# Fitting a Minibinder to an Enterococcus Response Regulator

A phenylalanine sat on one of the target's helices, and side chains from two helices of the binder gathered around its ring. The target was a LytR/AlgR family response regulator transcription factor from Enterococcus, and the binder was a 94-residue helical miniprotein. Every structure and binding effect described here came from computation, and none was measured.

The target sequence: MNIALYDGNNSKLKQIKSCIRALDNYEYKLETFGDKSELLARIHKNRKEFDIYFLSIDSDTPDGLKVAEEIRKVNLAALIIFMSQNDSQMSNVFEFHAFDYLLRPVAMEQIEISLKRARKYIGGNQAYVEFSFKREKFVLLLDEIIYVTKSGRIAYIHTKDEIYKSYLTMSEIVTKLSDSRFIRVHGSYVINLNYVTRIVRDEVFLYTFEDSSVEPKEAAISISRRFKEDFQKSIEGYRIPYK

The starting binder: MRGLWYRAFKIVQRVQYELGPDNEFIQDFYDLLSKLLKKVKKADSRKSRKKAAEDVQKELRKSMRRNSGRLDRSDPQDIERALKEIFDILLSSR

Here is the predicted structure of the unmutated complex.
């Protein structure tokens, strides 16, 4: 998890930094910012670099809510944890989709609780699935799976790096994945909606990750008549990622 | 130190966890919550604050019906209840 910490007060910044570092179990990458302009430059350079923001909104960090506003213009998924001397700003932070609000003095235990909840929340996005093939087990993150094809008795699970095999049926695979990002579009195809680039008539185009020596490719998959209605219903409420 | 606002955050956190970060309906929930807060700030009476909450609650039900496929892992009544609980907390702070 990538964490950004913003506090205009250097002493407060160092205190919170020390708390987060003490709780680090190889899972956190922490970067600290004392300057709004530096943080905003990073946000504009890579909109999704940080998963979690700790933002001071005390009087000695007067731009904290402005930073939150700028984050939300480009990133609705990141978790924002506010830190404040009092609860007078608490009604203002709902507008920015606050994940948590920590009253100062912020104890290490409060940061630990907030980070544990954040980890569980983000971990729901990083759910994994276990498959077997010829008595070997492998574990995949759901978001590593681009699409699944069935050819003969073997299901091919396509990821960014390699192709895994399974004897499961497509119905068993859909049940095992059990996540709204996966939809069956054909008797032989299950796709991850997070990799869809465009939909034209009865075809879905997926962004695939082949050898990095060439441009990324779009793969076309036909939506069969049997699955078309279910596909249409599934995409109505689902945001198709851009690129 | 911990006011009624902090209890409202616990309810928001329940909704965050139930929907998850990949469920784009969380964006609709936050937009409706923000709309409620703006209307409550502008309202000059308890009656108009209550009317604003009812209007936002109706919009939430509408949005949940449009997003029913995204809410199959969630209980829509729990999300409706959460918004009402947040409003009750905000109204009592006035």
């Amino acid at each position: 998890m990538n964490i950004a910490l913003y506090d205009g007060n250097n002493s407060k910044l160092k205190q919170i930094k020390s708390c987060i570092r003490a709780l680090d179990n190889y899972e956190y990458k922490l970067e600290t910012f004392g300057d709004k302009s530096e943080l905003l430059a990073r946000i504009h350079k890579n909109r999704k670099e940080f998963d979690i923001y700790f933002l001071s909104i005390d009087s000695d960090t007067p731009d904290g809510l402005k930073v939150a506003e700028e984050i939300r213009k480009v990133n609705l998924a990141a978790l924002i944890i506010f830190m404040s001397q009092n609860d007078s700003q608490m009604s203002n932070v709902f507008e920015f989709h606050a994940f948590d609000y920590l009253l100062r003095p912020v104890a290490m235990e409060q940061i630990e609780i907030s980070l544990k909840r954040a980890r569980k929340y983000i971990g729901g996005n990083q759910a994994y699935v276990e498959f077997s093939f010829k008595r070997e087990k492998f574990v995949l993150l759901l978001d590593e799976i681009i699409y699944v094809t069935k050819s003969g008795r073997i299901a091919y699970i396509h990821t960014k790096d390699e192709i895994y095999k399974s004897y499961l049926t497509m119905s068993e695979i859909v049940t095992k994945l059990s996540d709204s990002r996966f939809i069956r579009v054909h008797g032989s195809y299950v796709i991850n909606l997070n990799y869809v680039t465009r939909i034209v008539r009865d075809e879905v185009f997926l962004y695939t990750f082949e050898d990095s020596s060439v441009e990324p490719k779009e793969a076309a998959i036909s939506i069969s008549r049997r699955f078309k209605e279910d596909f249409q219903k599934s995409i109505e409420g689902y945001r198709i990622p851009y690129k | 130190m911990r006011g009624l606002w902090y209890r409202a955050f616990k309810i928001v956190q329940r909704v965050q966890y139930e929907l998850g970060p990949d469920n784009e309906f969380i964006q609709d929930f936050y937009d409706l919550l923000s709309k409620l807060l703006k209307k409550v700030k502008k309202a000059d009476s308890r009656k108009s604050r209550k009317k604003a909450a009812e209007d936002v609650q109706k919009e939430l039900r509408k949005s949940m019906r449009r997003n029913s496929g995204r809410l199959d892992r969630s209980d829509p009544q729990d999300i409706e209840r959460a918004l009402k609980e947040i409003f009750d907390i905000l109204l009592s702070s006035r």

At the outset, the binder's Phe9, Val12, Leu33 and Leu37 surrounded that ring, target Phe94. Binder Trp5 lay against target Met90 and Ser91, while farther along the first helix, binder Gln13 and Gln16 supplied hydrogen bonds. In each round, a script introduced mutations into the parent sequence, meaning the best design so far.

## The first helix and the outlying positions

We began with A8I, at a first-helix alanine that had no lasting contact with the target. The predicted direction for binding was upward, and A8I entered the parent sequence. Ile8 reached target Phe94, probably because its longer, branched side chain could cover hydrophobic surface beyond the range of a methyl group.

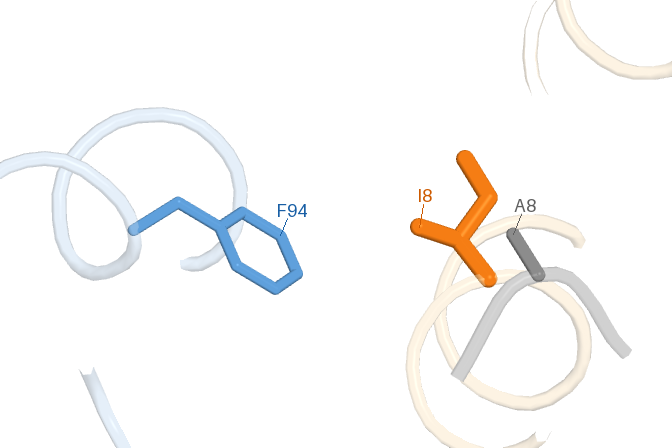
A8I is shown beside target Phe94, with the old side chain gray, the new one orange and the target blue. These views use one predicted model apiece and draw its polar contacts as dashes; a bond that most other predictions lack is treated as absent in the text.

Round two tried Q77R in the fourth helix, where the glutamine made no regular contact. In computed standing, the variant roughly matched the parent sequence, which stayed as it was. The pose shifted, but Arg77 found no partner either, so the added charge apparently had little to act on.

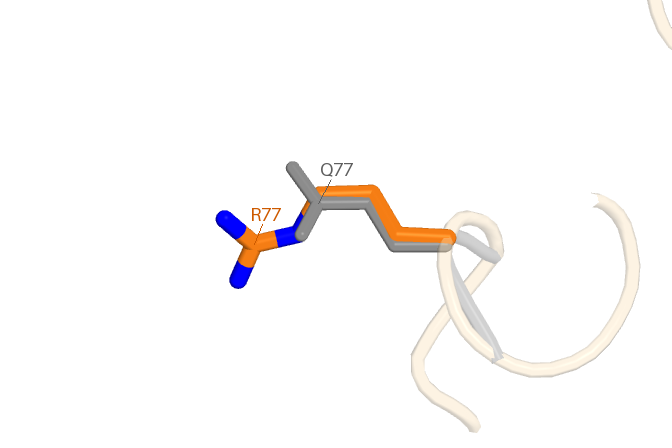
Q77R is shown, with no target residue near enough to be drawn.

Round three brought R73P, at a loop arginine that also lacked a consistent partner. With this mutation included, the binder was expected to fall far short of the parent sequence, and the variant was dropped. It could not be placed reliably on the target. Proline restricts the backbone and may have altered the loop, but the contacts offered no explanation.

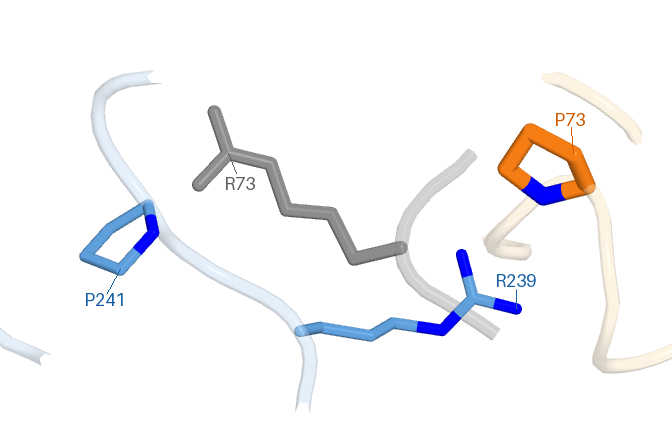
R73P is overlaid on the parent's pose, near target Arg239 and Pro241.

Round four combined Y17D/Q77R. Binder Tyr17, in the first helix, only grazed target Arg117, Lys120 and Tyr121, and Gln77 stood clear of the target. Looking at this pair, the predicted verdict was favorable, and both were kept. Asp17 formed a salt bridge with target Arg117, while Arg77 again had no partner. Since Q77R alone had been neutral, the likely gain lay in exchanging a loosely placed ring for a negative charge beside a positive one.

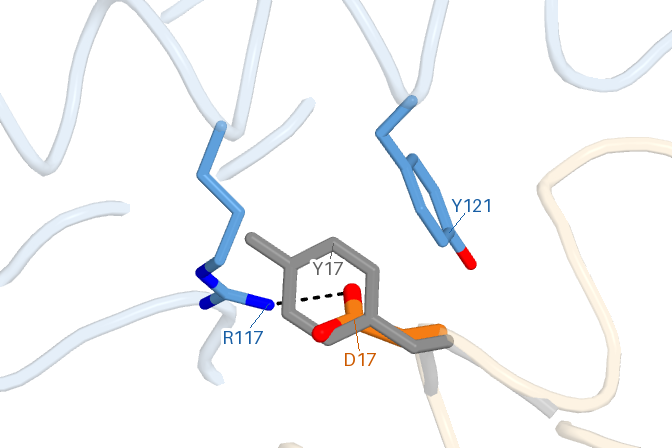
Y17D is shown with target Arg117 and Tyr121.

## The central binding face

Round five tested F9L/Y30V. Binder Phe9 nestled among target Met90, Phe94 and the stretch from Ala98 to Tyr101. Binder Tyr30, in the second helix, leaned on target His97 and hydrogen-bonded to the backbone of Ala98. The model suggested lower affinity than before, and neither was kept. Leu9 retained only target Phe94 and Tyr101, and Val30 touched His97 without the hydrogen bond. Both smaller side chains probably left the interface underfilled, though their effects could not be separated.

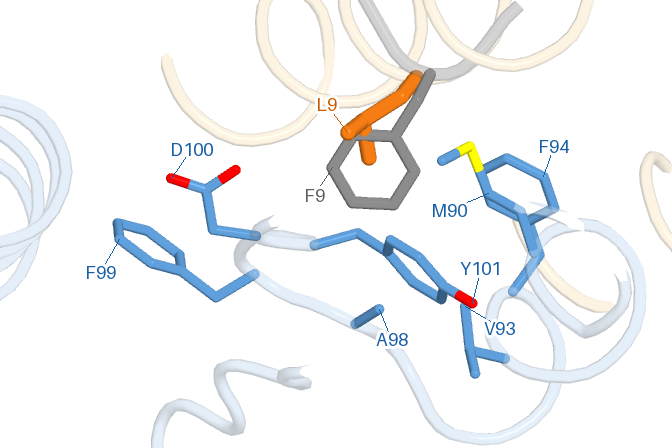
F9L is shown among target Met90, Val93, Phe94 and Ala98 through Tyr101.

Next came Q13L. Binder Gln13 hydrogen-bonded to target Asp100 and the backbone of Phe99, and rested against Arg117. The computed direction for binding was downward, so the glutamine stayed. Leu13 still met target Arg117 but made neither bond. Leucine offers similar bulk without an amide, which presumably left the target's polar groups unsatisfied.

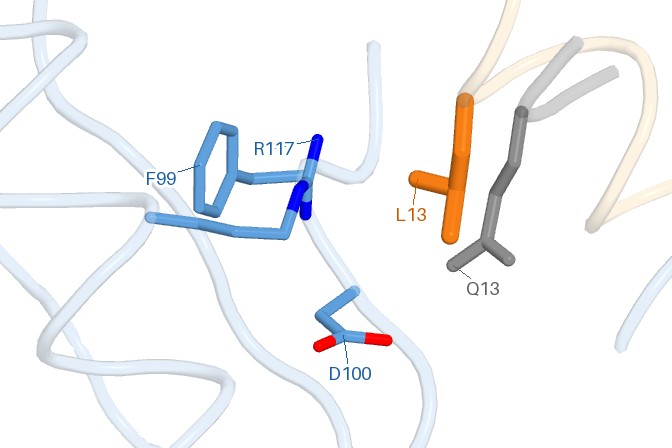
Q13L is shown with target Phe99, Asp100 and Arg117.

Round seven tried W5N, replacing the binder tryptophan that covered target Met90 and Ser91. The variant underperformed the parent sequence in the prediction and was set aside. Asn5 touched target Met90 and Asp87 and hydrogen-bonded to the latter's backbone, but lost Ser91. The new bond apparently could not repay the loss of the broad indole surface.

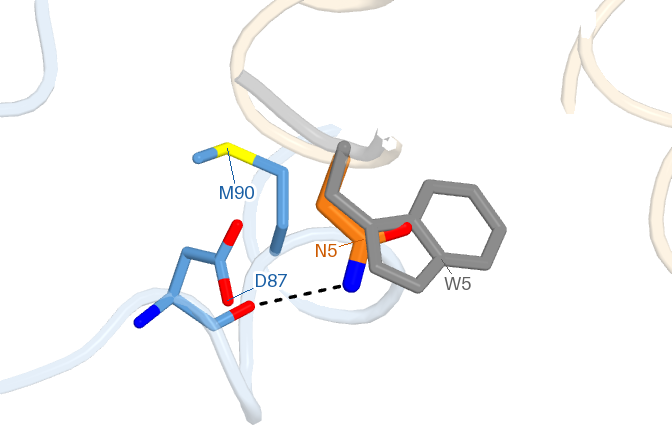
W5N is shown with target Asp87 and Met90.

## The loops and their neighboring helices

Round eight made D22Q in the loop after the first helix, where the aspartate had no settled contact. With this mutation included, the binder was expected to outbind the parent sequence, and it took over that role. The pose shifted, and Gln22 lay against target Ala77 and hydrogen-bonded to its backbone, while binder Pro21 picked up target Leu79. Glutamine is longer than aspartate and can donate a hydrogen bond, which may explain why it engaged this edge.

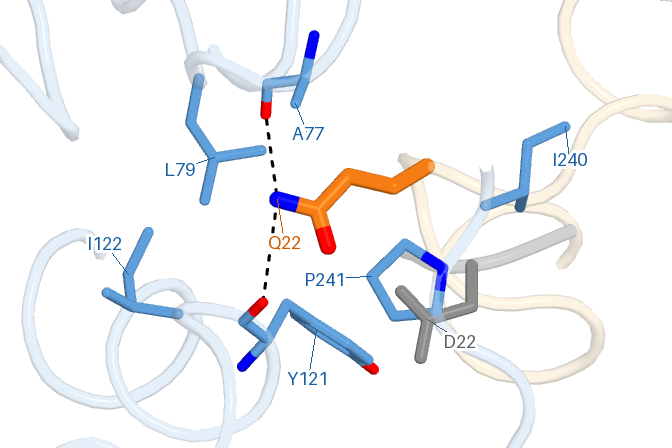
D22Q is shown with nearby target residues, including Ala77, Leu79, Tyr121 and Ile122.

Round nine paired F9Y/Q22I, changing both the ring seated between target Phe94 and Tyr101 and the glutamine bonded to target Ala77. The modelled verdict on binding was strongly unfavorable, and the pair was discarded. No trustworthy arrangement of the complex emerged. An added hydroxyl might have been hard to bury, and isoleucine lacks glutamine's amide, but either mutation could have been responsible.

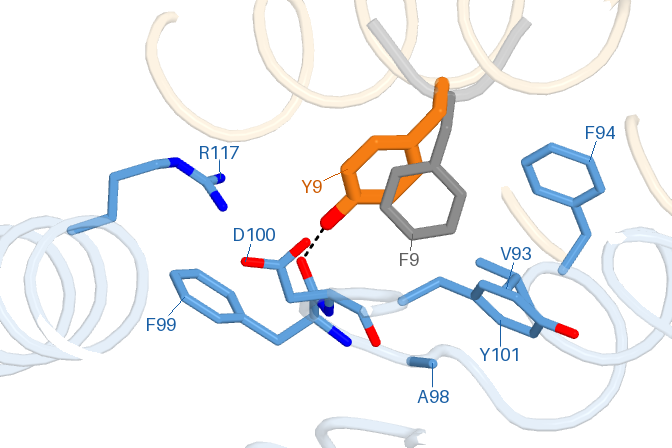
F9Y is shown among target residues including Phe94, Ala98, Asp100 and Tyr101.

Round ten introduced L37V/D72S/R73P. Binder Leu37, in the second helix, touched target Ser91 and Phe94, while the loop residues Asp72 and Arg73 had no stable partners. The model suggested higher affinity than before, and all three were carried forward.

Val37 kept the same neighbors, and Ser72 and Pro73 stayed unengaged. The pose shifted, however, bringing binder Trp5 onto target Phe94 and binder Gly3 and Tyr6 to target Asp87, while binder Val12 left Phe94. That reseating may have supplied the gain, though no single mutation could claim it. Notice that R73P, so costly alone, was tolerated in this altered background.

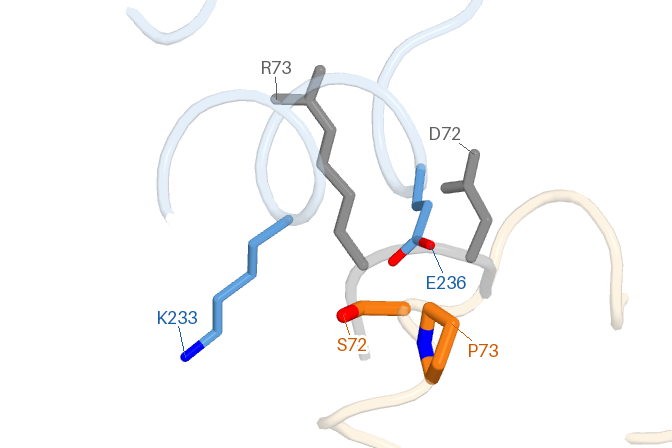
R73P and D72S are shown with target Lys233 and Glu236.

## The two ends of the interface

Round eleven tried W5F/Q27L/A53G. Binder Trp5 now spanned target Met90, Ser91 and Phe94. Gln27, in the binder's second helix, touched target His97, and Ala53, in its third, lay outside the interface. Predicted binding moved downward, and the parent sequence stood. Phe5 settled against target Asp87, Met90 and Tyr101, and binder Tyr6 lost contacts. Leu27 kept target His97, and Gly53 made no contact. The smaller ring was one suspect, but glycine can also destabilize a helix.

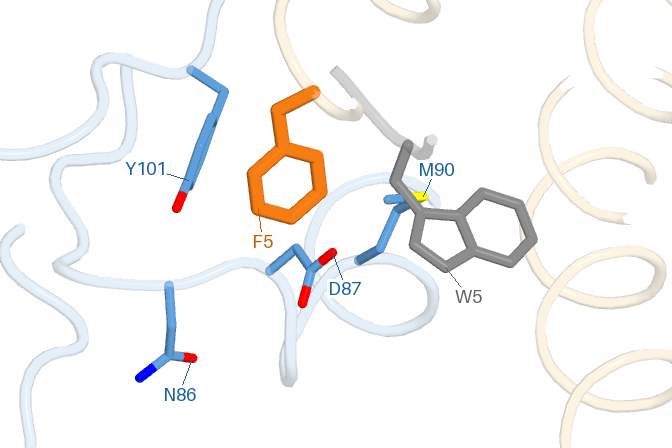
W5F is shown with target Asn86, Asp87, Met90 and Tyr101.

Round twelve took W5F by itself, removing the same indole from target Met90, Ser91 and Phe94. Its computed standing was far below the parent sequence, and it was rejected. Phe5 held Met90 and Ser91 but missed Phe94, and binder Tyr6 slipped off target Asp87. Here the loss belonged to one mutation, suggesting that tryptophan's size and shape mattered beyond its being aromatic.

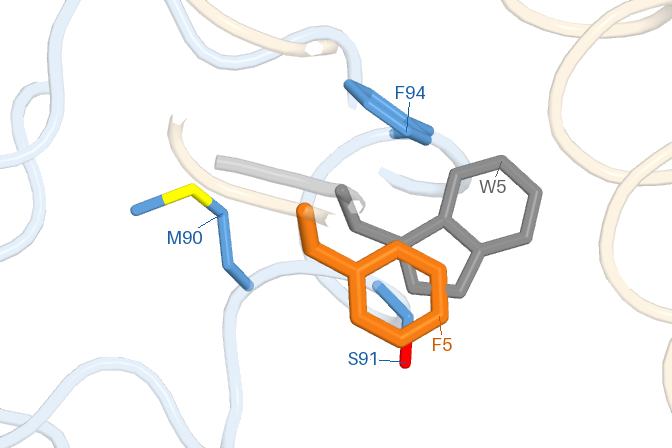
W5F is shown with target Met90, Ser91 and Phe94.

Round thirteen made R2A/Q22W/V37L. Binder Arg2, near the N terminus, rested on target Leu103, Gln22 bonded to target Ala77, and Val37 met target Ser91 and Phe94. With this set included, the binder was expected to trail the parent sequence badly, and none was retained. Ala2 merely brushed target Asp87, Trp22 traded the backbone bond for contact with target Leu76, and Leu37 kept the same partners. Losing footholds at both ends of the first helix plausibly unsettled the pose.

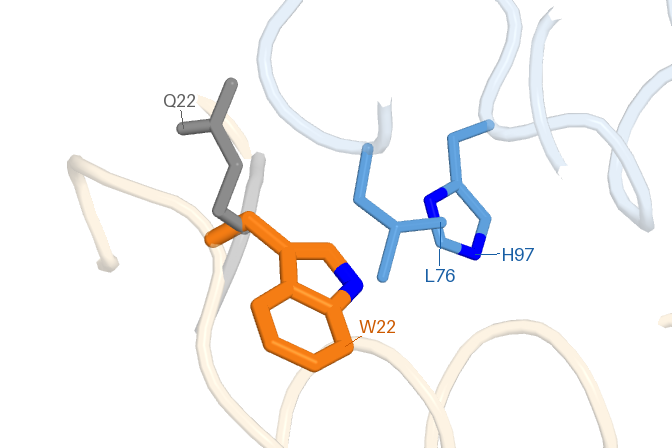
Q22W is shown with target Leu76 and His97.

Round fourteen joined W5F/K41Q, changing the tryptophan over target Met90, Ser91 and Phe94 and a second-helix lysine that skimmed target Ser91 and Asn92. Looking at this pair, the predicted verdict was strongly unfavorable, leaving the parent sequence unchanged. Phe5 touched target Met90 and bonded through its own backbone to Asp87, while Gln41 hardly reached target Ser91. The result resembled W5F alone, so the missing indole was the likely cause.

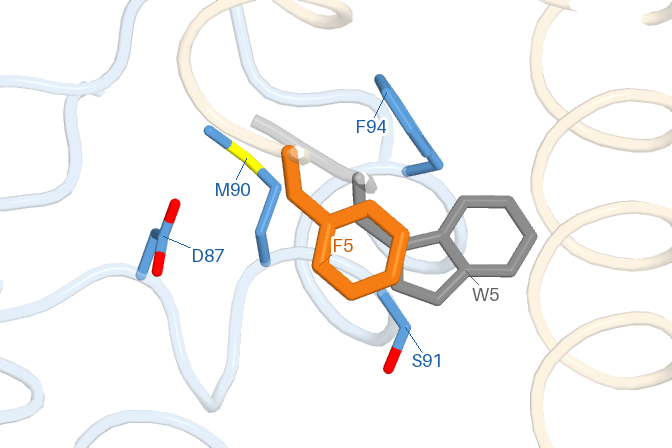
W5F is shown with target Asp87, Met90, Ser91 and Phe94.

Round fifteen tested W5Y/I11A/R70G. Of these binder residues, only Trp5 consistently engaged the target, at the Met90 patch; Ile11 sat in the first helix and Arg70 in a loop. The model put affinity far lower than before, and the set was dropped. Tyr5 met target Asp87 and Met90 but neither Ser91 nor Phe94, and Ala11 and Gly70 stayed unengaged. Reduced coverage again fitted the result, although the other mutations might have affected the fold.

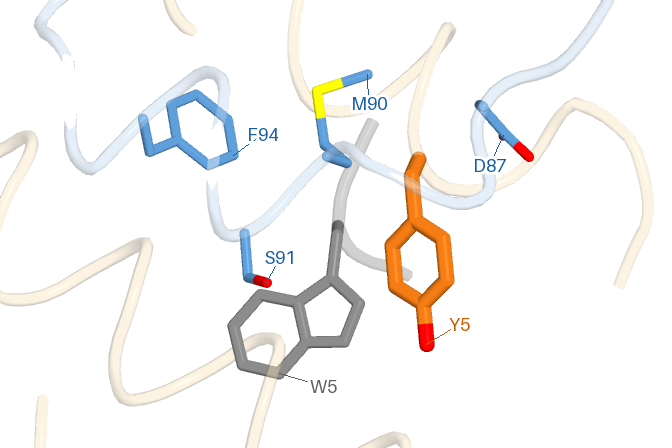
W5Y is shown with target Asp87, Met90, Ser91 and Phe94.

Round sixteen brought E24P/Q27L/K50L. Binder Gln27 touched target His97, whereas Glu24, early in the second helix, and Lys50, in the third, had no persistent contacts. The predicted direction was upward, and all three joined the parent sequence.

Pro24 reached target Val139, Leu27 stayed on target His97, and Leu50 remained outside the interface. As the pose shifted, binder Gln22 gained target Tyr128, and binder Arg70 formed a salt bridge with target Glu144. Proline often suits a helix's first turn, and its nonpolar ring may have complemented the valine, but the credit belonged to the set.

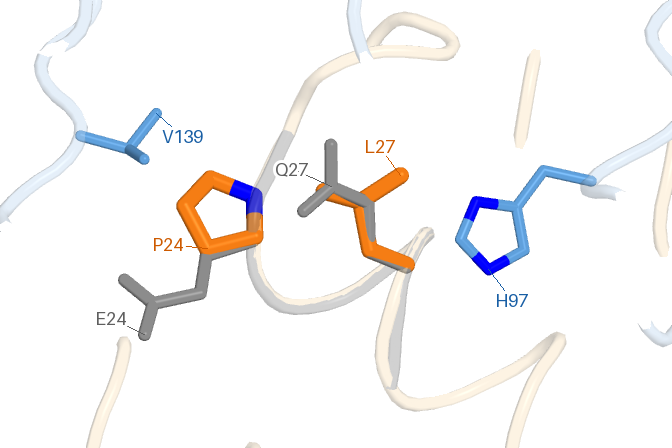
Q27L and E24P are shown with target His97 and Val139.

Round seventeen tried W5Y/S34A/R70S. Binder Trp5 covered its usual patch, Ser34 in the second helix touched target Phe94 and Glu95, and Arg70 paired with target Glu144. The variant was computed to underperform the parent sequence and was not adopted. Ala34 kept its neighbors, but Tyr5 missed target Phe94 and Ser70 gave up the salt bridge. Either loss could have contributed.

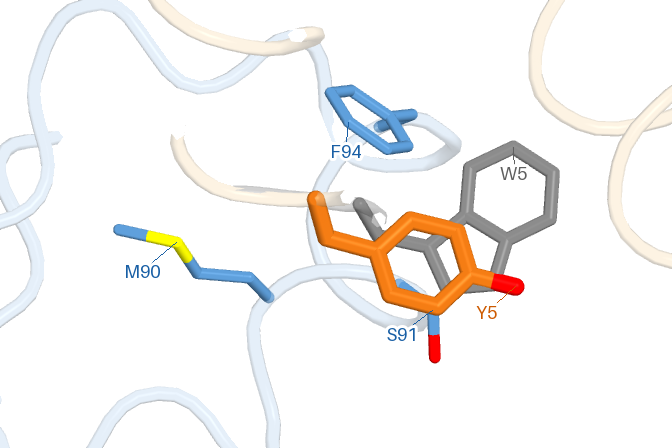
W5Y is shown with target Met90, Ser91 and Phe94.

## The assembled interface

The best design came from round sixteen and was predicted to bind far better than the starting binder, with a confidently modelled interface. It carried A8I/Y17D/D22Q/E24P/Q27L/L37V/K50L/D72S/R73P/Q77R.

Its sequence: MRGLWYRIFKIVQRVQDELGPQNPFILDFYDLLSKLVKKVKKADSRKSRLKAAEDVQKELRKSMRRNSGRLSPSDPRDIERALKEIFDILLSSR

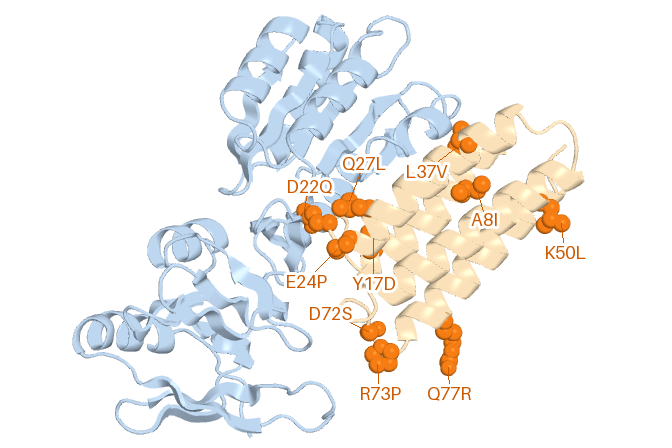
The whole final complex is shown with the target pale blue, the binder pale orange and the side chains that differ from the start as orange spheres.

## What this target wanted from a binder

The predictions favored large aromatic side chains over the target's surface around Met90 and Phe94: tryptophan at binder position 5 and phenylalanine at 9, supported by Tyr6 and Tyr30. Binder Leu33 and Val37 completed the nonpolar cover of Phe94. Ile8 helped early, although its contact did not persist in the final pose.

Beside that patch, they favored matched polar partners: binder Gln13 for target Asp100 and the Phe99 backbone, binder Asp17 for target Arg117, and binder Gln22 for the backbone of target Ala77. At the rim, the preferred design set Pro24, Leu27 and Arg70 against target Val139, His97 and Glu144, respectively, though none was tested alone.

Above all, the predictions argued against shrinking binder Trp5, since every variant with asparagine, phenylalanine or tyrosine there lost ground. They also disfavored leucine in place of Gln13 and, less conclusively because the mutations came in groups, replacing Phe9, Gln22 or Tyr30.